# Fitting a helical minibinder to a Helicobacter aldolase

A surface rich in small side chains poses a chemical problem: it offers few groups to grip, and a partner must lie close to bury much of it. The site considered here, on a dihydroneopterin aldolase/epimerase domain-containing protein from Helicobacter, included a helix bearing glycine and alanines, with polar and aromatic residues around it. A binder had to cover the nonpolar part without stranding the polar groups. All structures and outcomes below were computed, so they describe predicted interface quality and have no support from experiment.

Target sequence: MPQSYEIVLENLSTQVIIGTLPSERERAQRVRIEAYICYERDGEAFLDYAQVRESIITHLQQARYYLLEEACDGVVAMLCARFPLITKLTLTLKKPDIFQDCCVGIRKSYP

Starting binder, 74 residues: GELRRRLARKFQRFEDEFARLEGRASAEELRRFEERLSRSLRESADEFAEVMFEAFKPVRLYRRVRRAIRRAEQ

Predicted complex (target, then binder):
């Protein structure tokens, strides 16, 4: 009866305070977000991707994390609690604007 | 810290309640329990992130409750 689905959230961008450098603490920078979120649909229950998107953005903007690793940990913890239908998720947070020649980020998988 | 301990106590109470319900409760009772647990998880979501609380235990409880509901409805 249960069916498995995966939300594919790609190319999400928002401006957040993140990082340890003085300039990073003073000015928001663009963060690129990718999320692949597995869930099971059982009856009428479903995972609303618009709410997932909004929760990620709001959380990152409010938390003002120092490390990308901390941001990944925090977003994953928040999503799993807010949307307990999630069975697996992979989250990638990138800082696309800090180097001229690459885009760096951190990826976390749950479980 | 105090927030982490408060969260642990809150969700331990859910664990203890489910232990009393498991195998004995009707599907309706389990669905009411599911809603209470789900609401509490949603309300605590930012606190989990703040204290880096291990979300696995409460989420695993939620999944056990869903399995119990399926068994009760058969």
């Amino acid at each position: 009866m249960p069916q498995s689905y995966e939300i594919v959230l790609e190319n999400l961008s928002t401006q957040v305070i993140i990082g340890t450098l003085p300039s990073e603490r003073e000015r928001a920078q663009r963060v690129r977000i990718e999320a692949y979120i597995c869930y099971e649909r059982d009856g009428e229950a479903f995972l609303d991707y618009a709410q997932v998107r909004e929760s990620i953005i709001t959380h990152l903007q409010q938390a003002r994390y120092y490390l990308l690793e901390e941001a990944c940990d925090g977003v994953v913890a928040m999503l799993c609690a807010r949307f307990p239908l999630i069975t697996k998720l992979t989250l990638t947070l990138k800082k696309p604007d800090i180097f001229q020649d690459c885009c760096v980020g951190i990826r976390k998988s749950y479980p | 810290g105090e927030l982490r301990r408060r969260l642990a106590r809150k969700f331990q109470r859910f664990e203890d309640e489910f232990a009393r319900l498991e195998g004995r409760a009707s599907a309706e009772e389990l669905r009411r329990f599911e809603e209470r647990l789900s609401r509490s998880l949603r309300e605590s979501a930012d606190e989990f992130a703040e204290v880096m609380f291990e979300a696995f235990k409460p989420v695993r409880l939620y999944r056990r409750v869903r399995r119990a509901i399926r068994r009760a409805e058969q």

In the starting model, helix 2 of the binder lay against the target's G74, M78, A81 and R82, while helix 3 reached C80, the loop around P84, and strand residues including D42 and Y110. Each design was made from, and compared with, the best one so far, called the parent.

## Helix 3 and the loop around P84

The predicted interaction between the target and the Y62I variant suffered greatly. In the parent, binder Y62 rested on target P84, whereas the variant could not be placed on the target with confidence. An aromatic face pairs well with a proline ring. Isoleucine is also hydrophobic, but it is shorter and has no flat face, which may explain why it was a poor substitute.

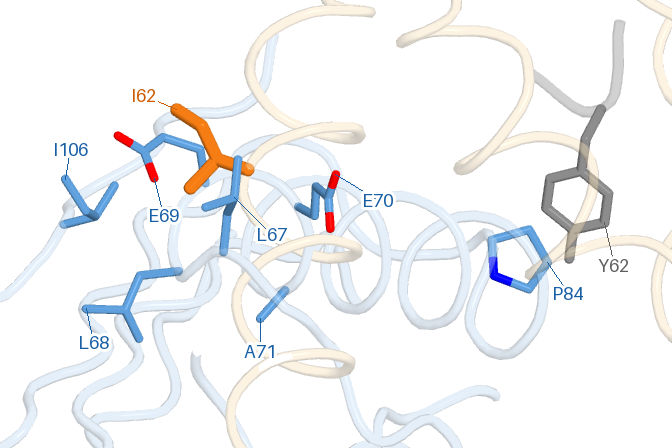
Y62I overlaid on the parent's pose near target P84 and L67 to A71, with the old side chain gray, the new one orange and target residues blue. Each close-up shows one of several predicted models, with close polar atoms joined by dashes; the discussion ignores those that don't recur across predictions.

M52L+R63K probably impaired binding severely, according to the model. Binder M52 had touched target E70, and R63 had made a hydrogen bond to the backbone of target I86 while lying against T87. No reliable pose remained. Lysine keeps the charge of arginine but lacks its broad array of hydrogen-bond donors, and leucine is less adaptable in shape than methionine. Either change could have been responsible.

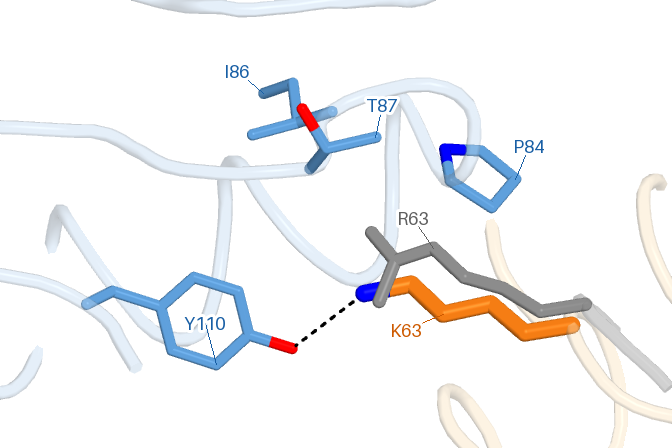
R63K beside target P84, I86, T87 and Y110.

According to the prediction, R63E made the binder far worse at holding the target. Here position 63 changed alone, and the binding mode became uncertain. Arginine can donate a hydrogen bond to a backbone carbonyl, as it presumably did at target I86. The shorter, negatively charged glutamate cannot, which suggested that the position needed a donor with sufficient reach.

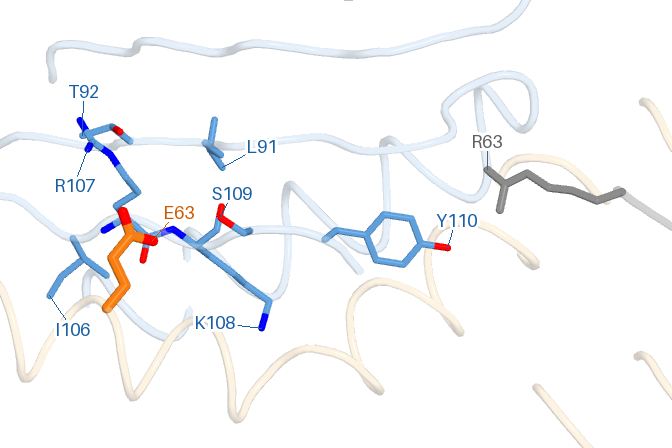
R63E overlaid on the parent's pose, with target L91, T92 and I106 to Y110.

## Helix 2 and the helix bearing A81

Our calculations indicated that S38E+L41I strongly disfavored complex formation. Binder L41 had covered target A81 and P84, while S38 only grazed P84, and the variant had no dependable pose. Isoleucine branches closer to the backbone than leucine and might have fitted that patch less well. Glutamate also brought bulk and charge near a nonpolar ring, and the two effects could not be separated.

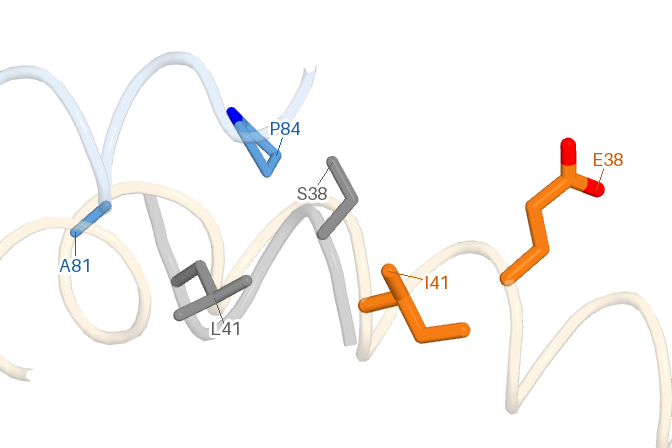
S38E+L41I overlaid on the parent's pose near target A81 and P84.

The predicted affinity of the R4E+R42I variant was much lower than the parent's. Binder R4, in helix 1, had no lasting contact with the target, but R42 lay against target R82. Two arginines can associate through their long chains and flat ends despite their like charges, and isoleucine could not copy that arrangement. With no trustworthy pose, however, an indirect effect of reversing the charge at position 4 remained possible.

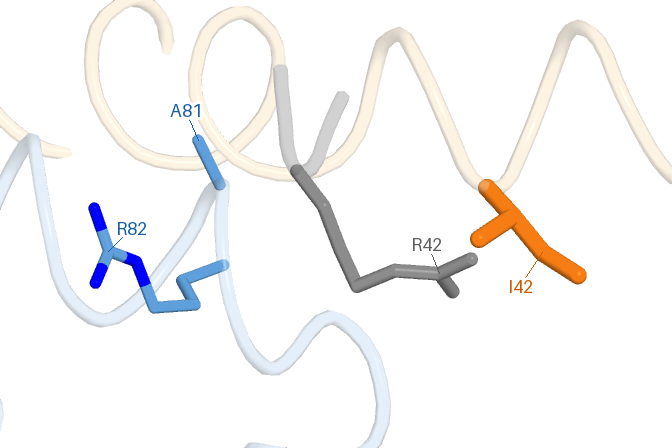
R42I overlaid on the parent's pose beside target A81 and R82.

In the model, the interaction between the target and the F48Y+A55K variant deteriorated sharply. Binder F48 had lain over target A81, and A55, in helix 3, just brushed A77. Both mutations added polar groups beside target methyl groups, and lysine added considerable length as well. Crowding or the cost of burying those groups could explain why no convincing pose emerged, though neither mutation could be blamed alone.

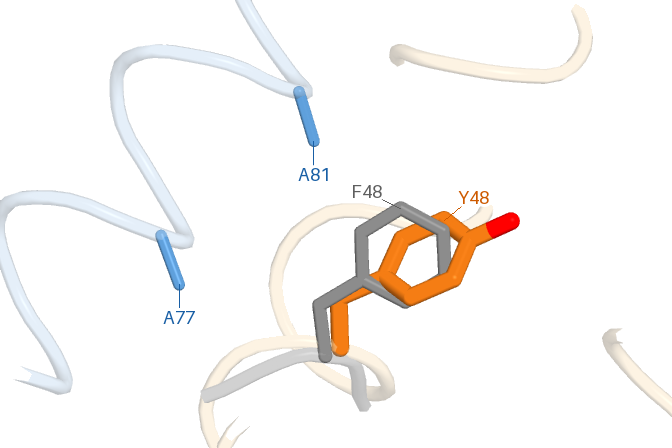
F48Y beside target A77 and A81.

D46W was predicted to impair binding greatly. Binder D46 had formed a hydrogen bond with target H59, and the variant lost its well-defined placement. Tryptophan removed the carboxylate and put a large ring system in its place. Either the missing bond or the added bulk could have mattered, and a small acidic group seemed better suited to this polar spot.

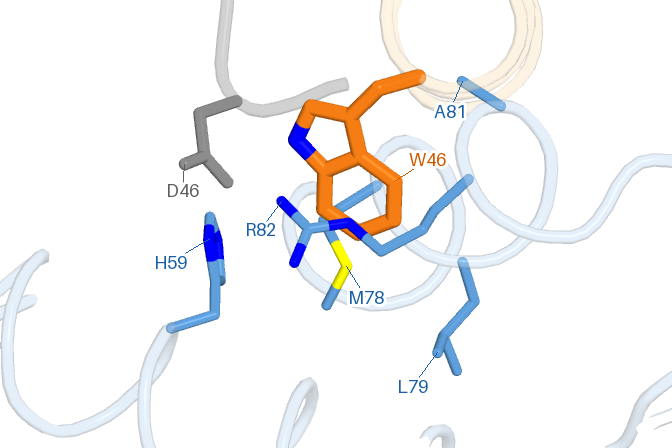
D46W overlaid on the parent's pose, with target H59, M78, L79, A81 and R82.

## Along the length of helix 3

According to the prediction, M52L+R63V left the binder much less able to hold the target. The parent's contacts from M52 to target E70, and from R63 to target I86 and T87, gave way to an unresolved pose. Valine has no side-chain donor and is poorly suited to helices. That fitted the lesson of R63E, although M52L again prevented a clean assignment.

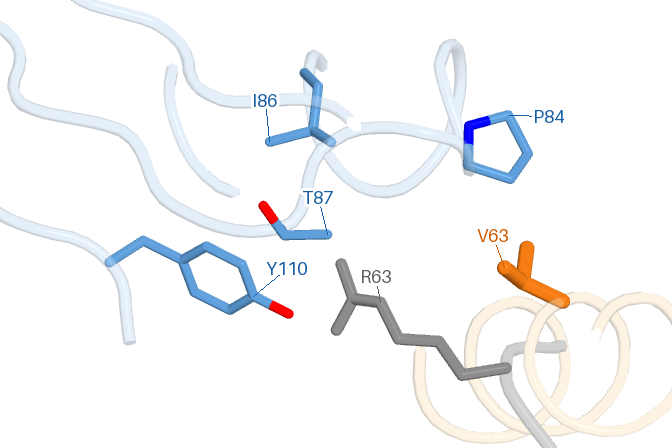
R63V beside target P84, I86, T87 and Y110.

Our calculations indicated that R42H+R63Y weighed heavily against complex formation. This design replaced both the binder arginine lying on target R82 and the one bonded to the I86 backbone, and it yielded no credible pose. Histidine and tyrosine can form hydrogen bonds, but their rigid rings may have been unable to reach the same positions as a flexible arginine. Their separate costs were unknown.

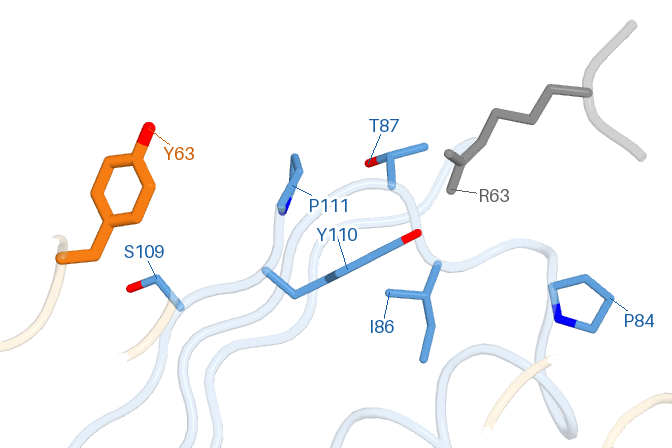
R63Y overlaid on the parent's pose, with target P84, I86, T87 and S109 to P111.

The modelled affinity of the F53G variant was higher than the parent's, and it became the new parent. Binder position 53 made no persistent target contact as either phenylalanine or glycine. Farther along helix 3, R63 gained a hydrogen bond to target Y110 and lost its packing against T87. Removing a bulky ring or freeing the backbone may have let the helix settle differently, but the contacts did not establish a cause.

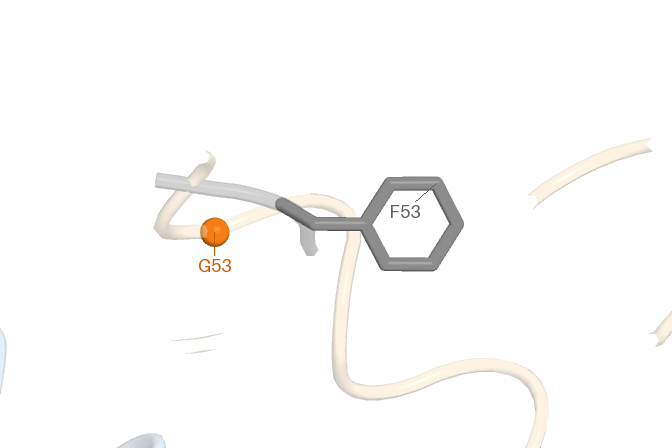
F53G, with the earlier binder overlaid on the new pose and no target residue near enough to draw.

The computed interaction between the target and the F48N+V59I variant suffered badly. Binder F48 had covered target A81 and V59 had sat against target C80, but the variant could not be positioned reliably. Asparagine replaced a broad nonpolar ring with a small amide, while isoleucine added a carbon to an existing contact. The first was the more drastic chemical change, though the pair did not show which did the harm.

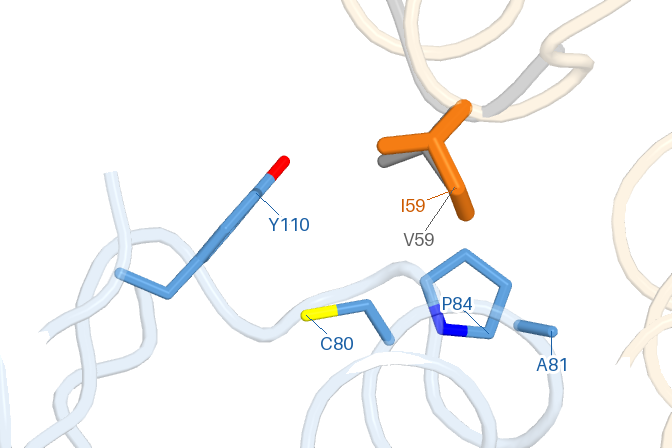
V59I among target C80, A81, P84 and Y110.

## The binding face of helix 2

A45G was expected to weaken binding drastically. The methyl group of binder A45 had nestled among target M78, A81 and R82, and without it the model found no secure pose. Glycine probably left a gap in this close packing, and it also tends to destabilize helices. Even a very small side chain could evidently be important when it was so closely surrounded.

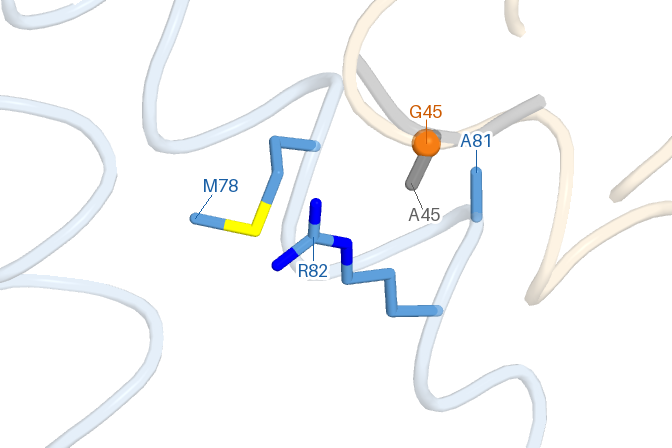
A45G facing target M78, A81 and R82.

According to the prediction, R42W+F48W made the binder worse at holding the target. The parent's R42 and F48 had rested on target R82 and A81, respectively, while the variant's placement was doubtful. Tryptophan can in principle stack on arginine or cover an alanine, but one or both of these large rings may have been hard to accommodate.

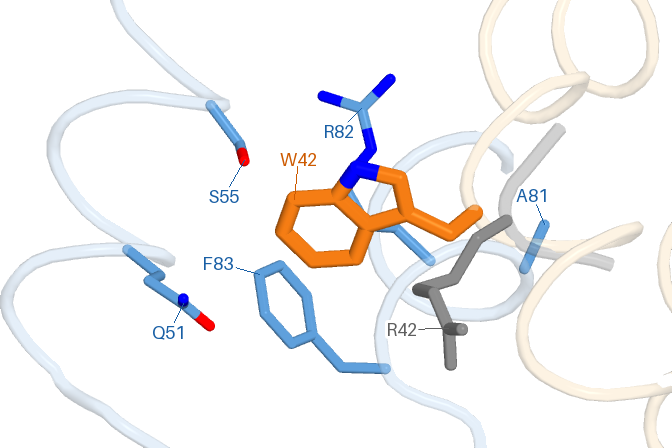
R42W with target Q51, S55, A81, R82 and F83.

Our calculations indicated that S44N+E50F strongly favored complex formation, and both mutations joined F53G in the parent. Binder position 44 had no steady contact before or after the change. E50 had also lacked one, but F50 packed against target Y65. Replacing a carboxylate with a phenyl ring plausibly extended the buried surface through an aromatic contact. E50F was therefore the likelier contributor, although it was not tested without S44N.

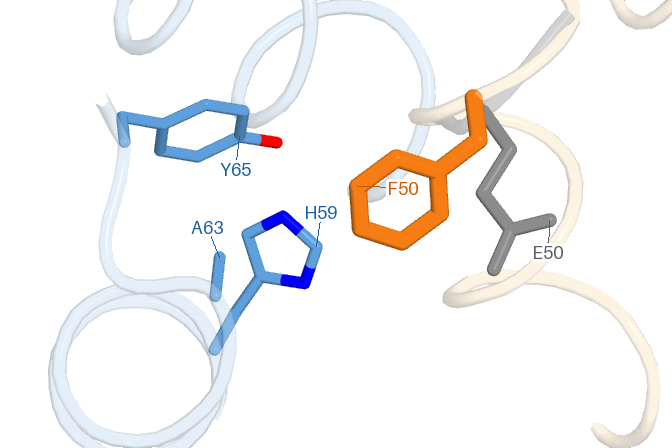
E50F beside target H59, A63 and Y65.

Relative to this parent, the predicted affinity of the F48L variant was far lower. Binder F48 had packed on target A81, which leucine scarcely reached. New contacts from binder A49 to target M78 and from F56 to A77 did not compensate. This single mutation suggested that hydrophobicity alone was insufficient and that the shape of the phenyl ring mattered. The earlier designs with tyrosine, asparagine or tryptophan here were consistent with that reading, though each carried a second mutation.

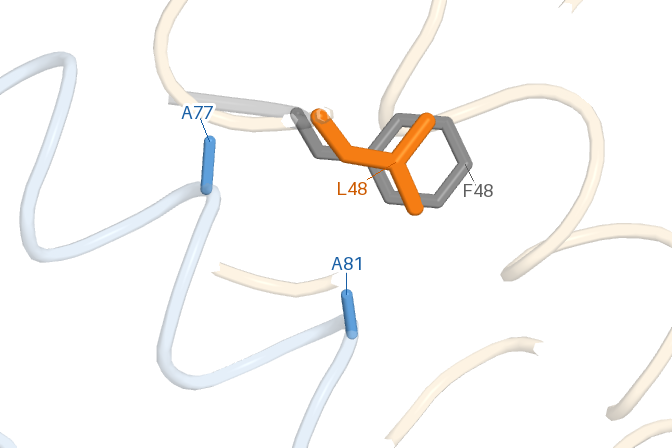
F48L beside target A77 and A81.

The modelled interaction between the target and the E47D variant was essentially unaffected, and the parent was retained. Neither glutamate nor aspartate at binder position 47 made sustained contact with the target. Shortening this side chain while keeping its charge apparently disturbed nothing that the interface depended on.

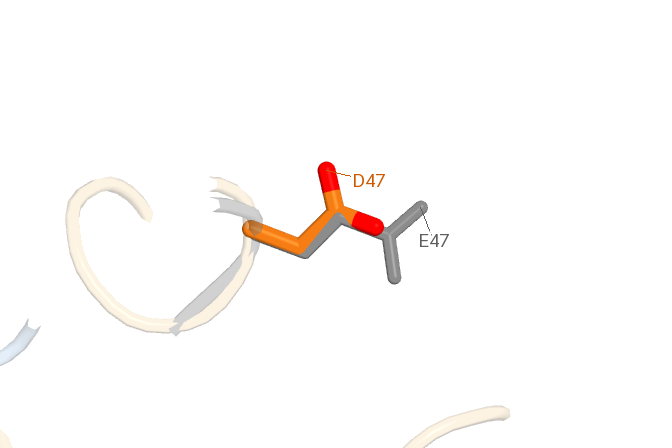
E47D, with no target residue near enough to draw.

## Where helix 2 meets helix 3

M52P was predicted to improve binding greatly, and it was carried into the parent. Binder M52 by then lay against target D73, and proline kept that contact. The gains came nearby, where binder F50 added packing on target A63, and both A55 and F56 packed on A77. Proline disrupts the middle of a helix but often suits its first turn. At the start of helix 3, its restricted backbone may have held the neighboring residues in a better position against the target.

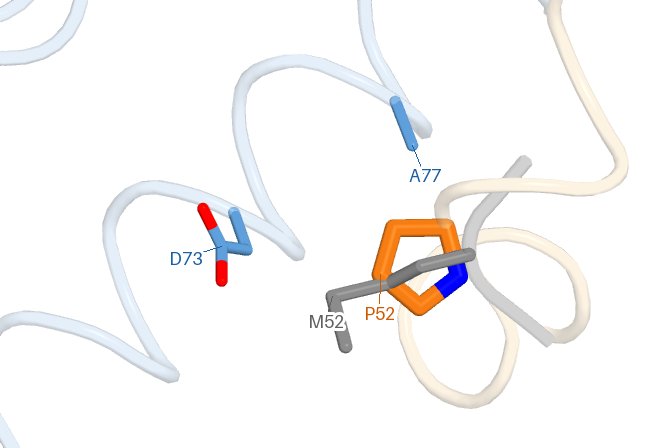
M52P beside target D73 and A77.

According to the prediction, R42K+A49K made the binder far worse at holding the target, so the parent stood. Binder K42 still touched target R82, as arginine had. A49 had sat against target G74, whereas K49 reached toward target H59 and Y65. Meanwhile, binder F50 lost its contacts with H59 and A63, and L41 lost P84. A long lysine probably did not fit where alanine had faced glycine, and it may have displaced F50, though a contribution from R42K could not be excluded.

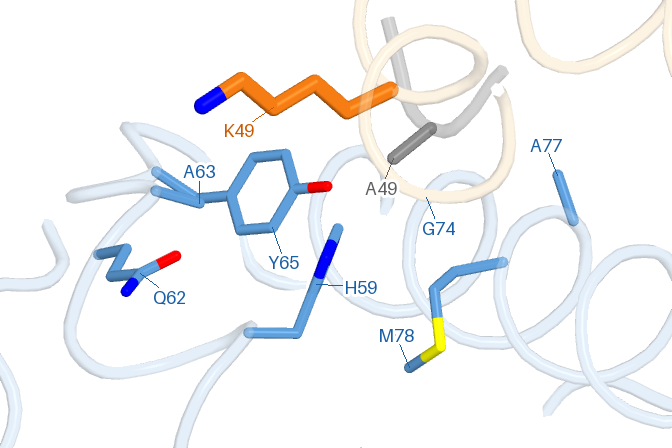
A49K with target H59, Q62, A63, Y65, G74, A77 and M78.

## The interface as a whole

The best design was S44N+E50F+M52P+F53G. Its interface was modelled with confidence, and its predicted binding was far better than that of the starting binder.

Final sequence: GELRRRLARKFQRFEDEFARLEGRASAEELRRFEERLSRSLRENADEFAFVPGEAFKPVRLYRRVRRAIRRAEQ

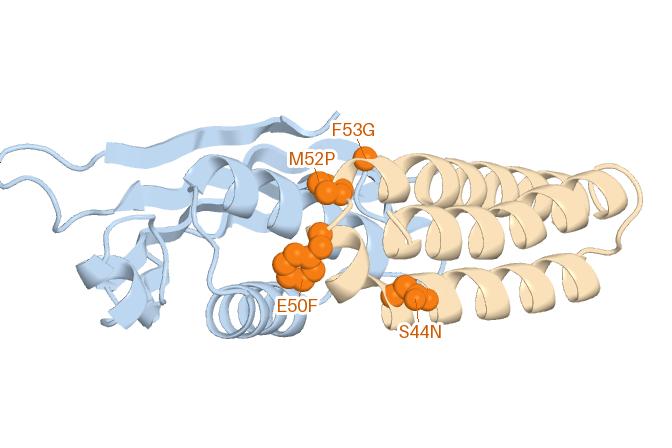
The final complex, with the target pale blue, the binder pale orange and the side chains that differ from the start shown as orange spheres.

The predictions favored small binder residues where the two backbones came close: A45 against target M78, A81 and R82, A49 against G74, and A55 against A77. Around them they favored nonpolar side chains of particular shapes, with F48 over target A81, Y62 on P84, and F50 against H59, A63 and Y65. Binder L41 on target A81 and P84, V59 on C80, and F56 on A77, C80 and Y110 completed the nonpolar face. At the start of helix 3, proline at 52 and glycine at 53 were preferred, probably for their effects on the backbone.

Among polar residues, the models favored keeping binder D46, which in the final complex formed a hydrogen bond with target H59 and a salt bridge with R82. They also favored R63, which ended up against target T87, and R42 beside target R82, although position 42 was never changed alone. The predictions argued against removing the methyl group at 45, replacing the rings at 48 and 62 with aliphatic chains, putting a bulky ring at 46 or an acid at 63, and, less certainly, placing long charged residues at 49 or 55.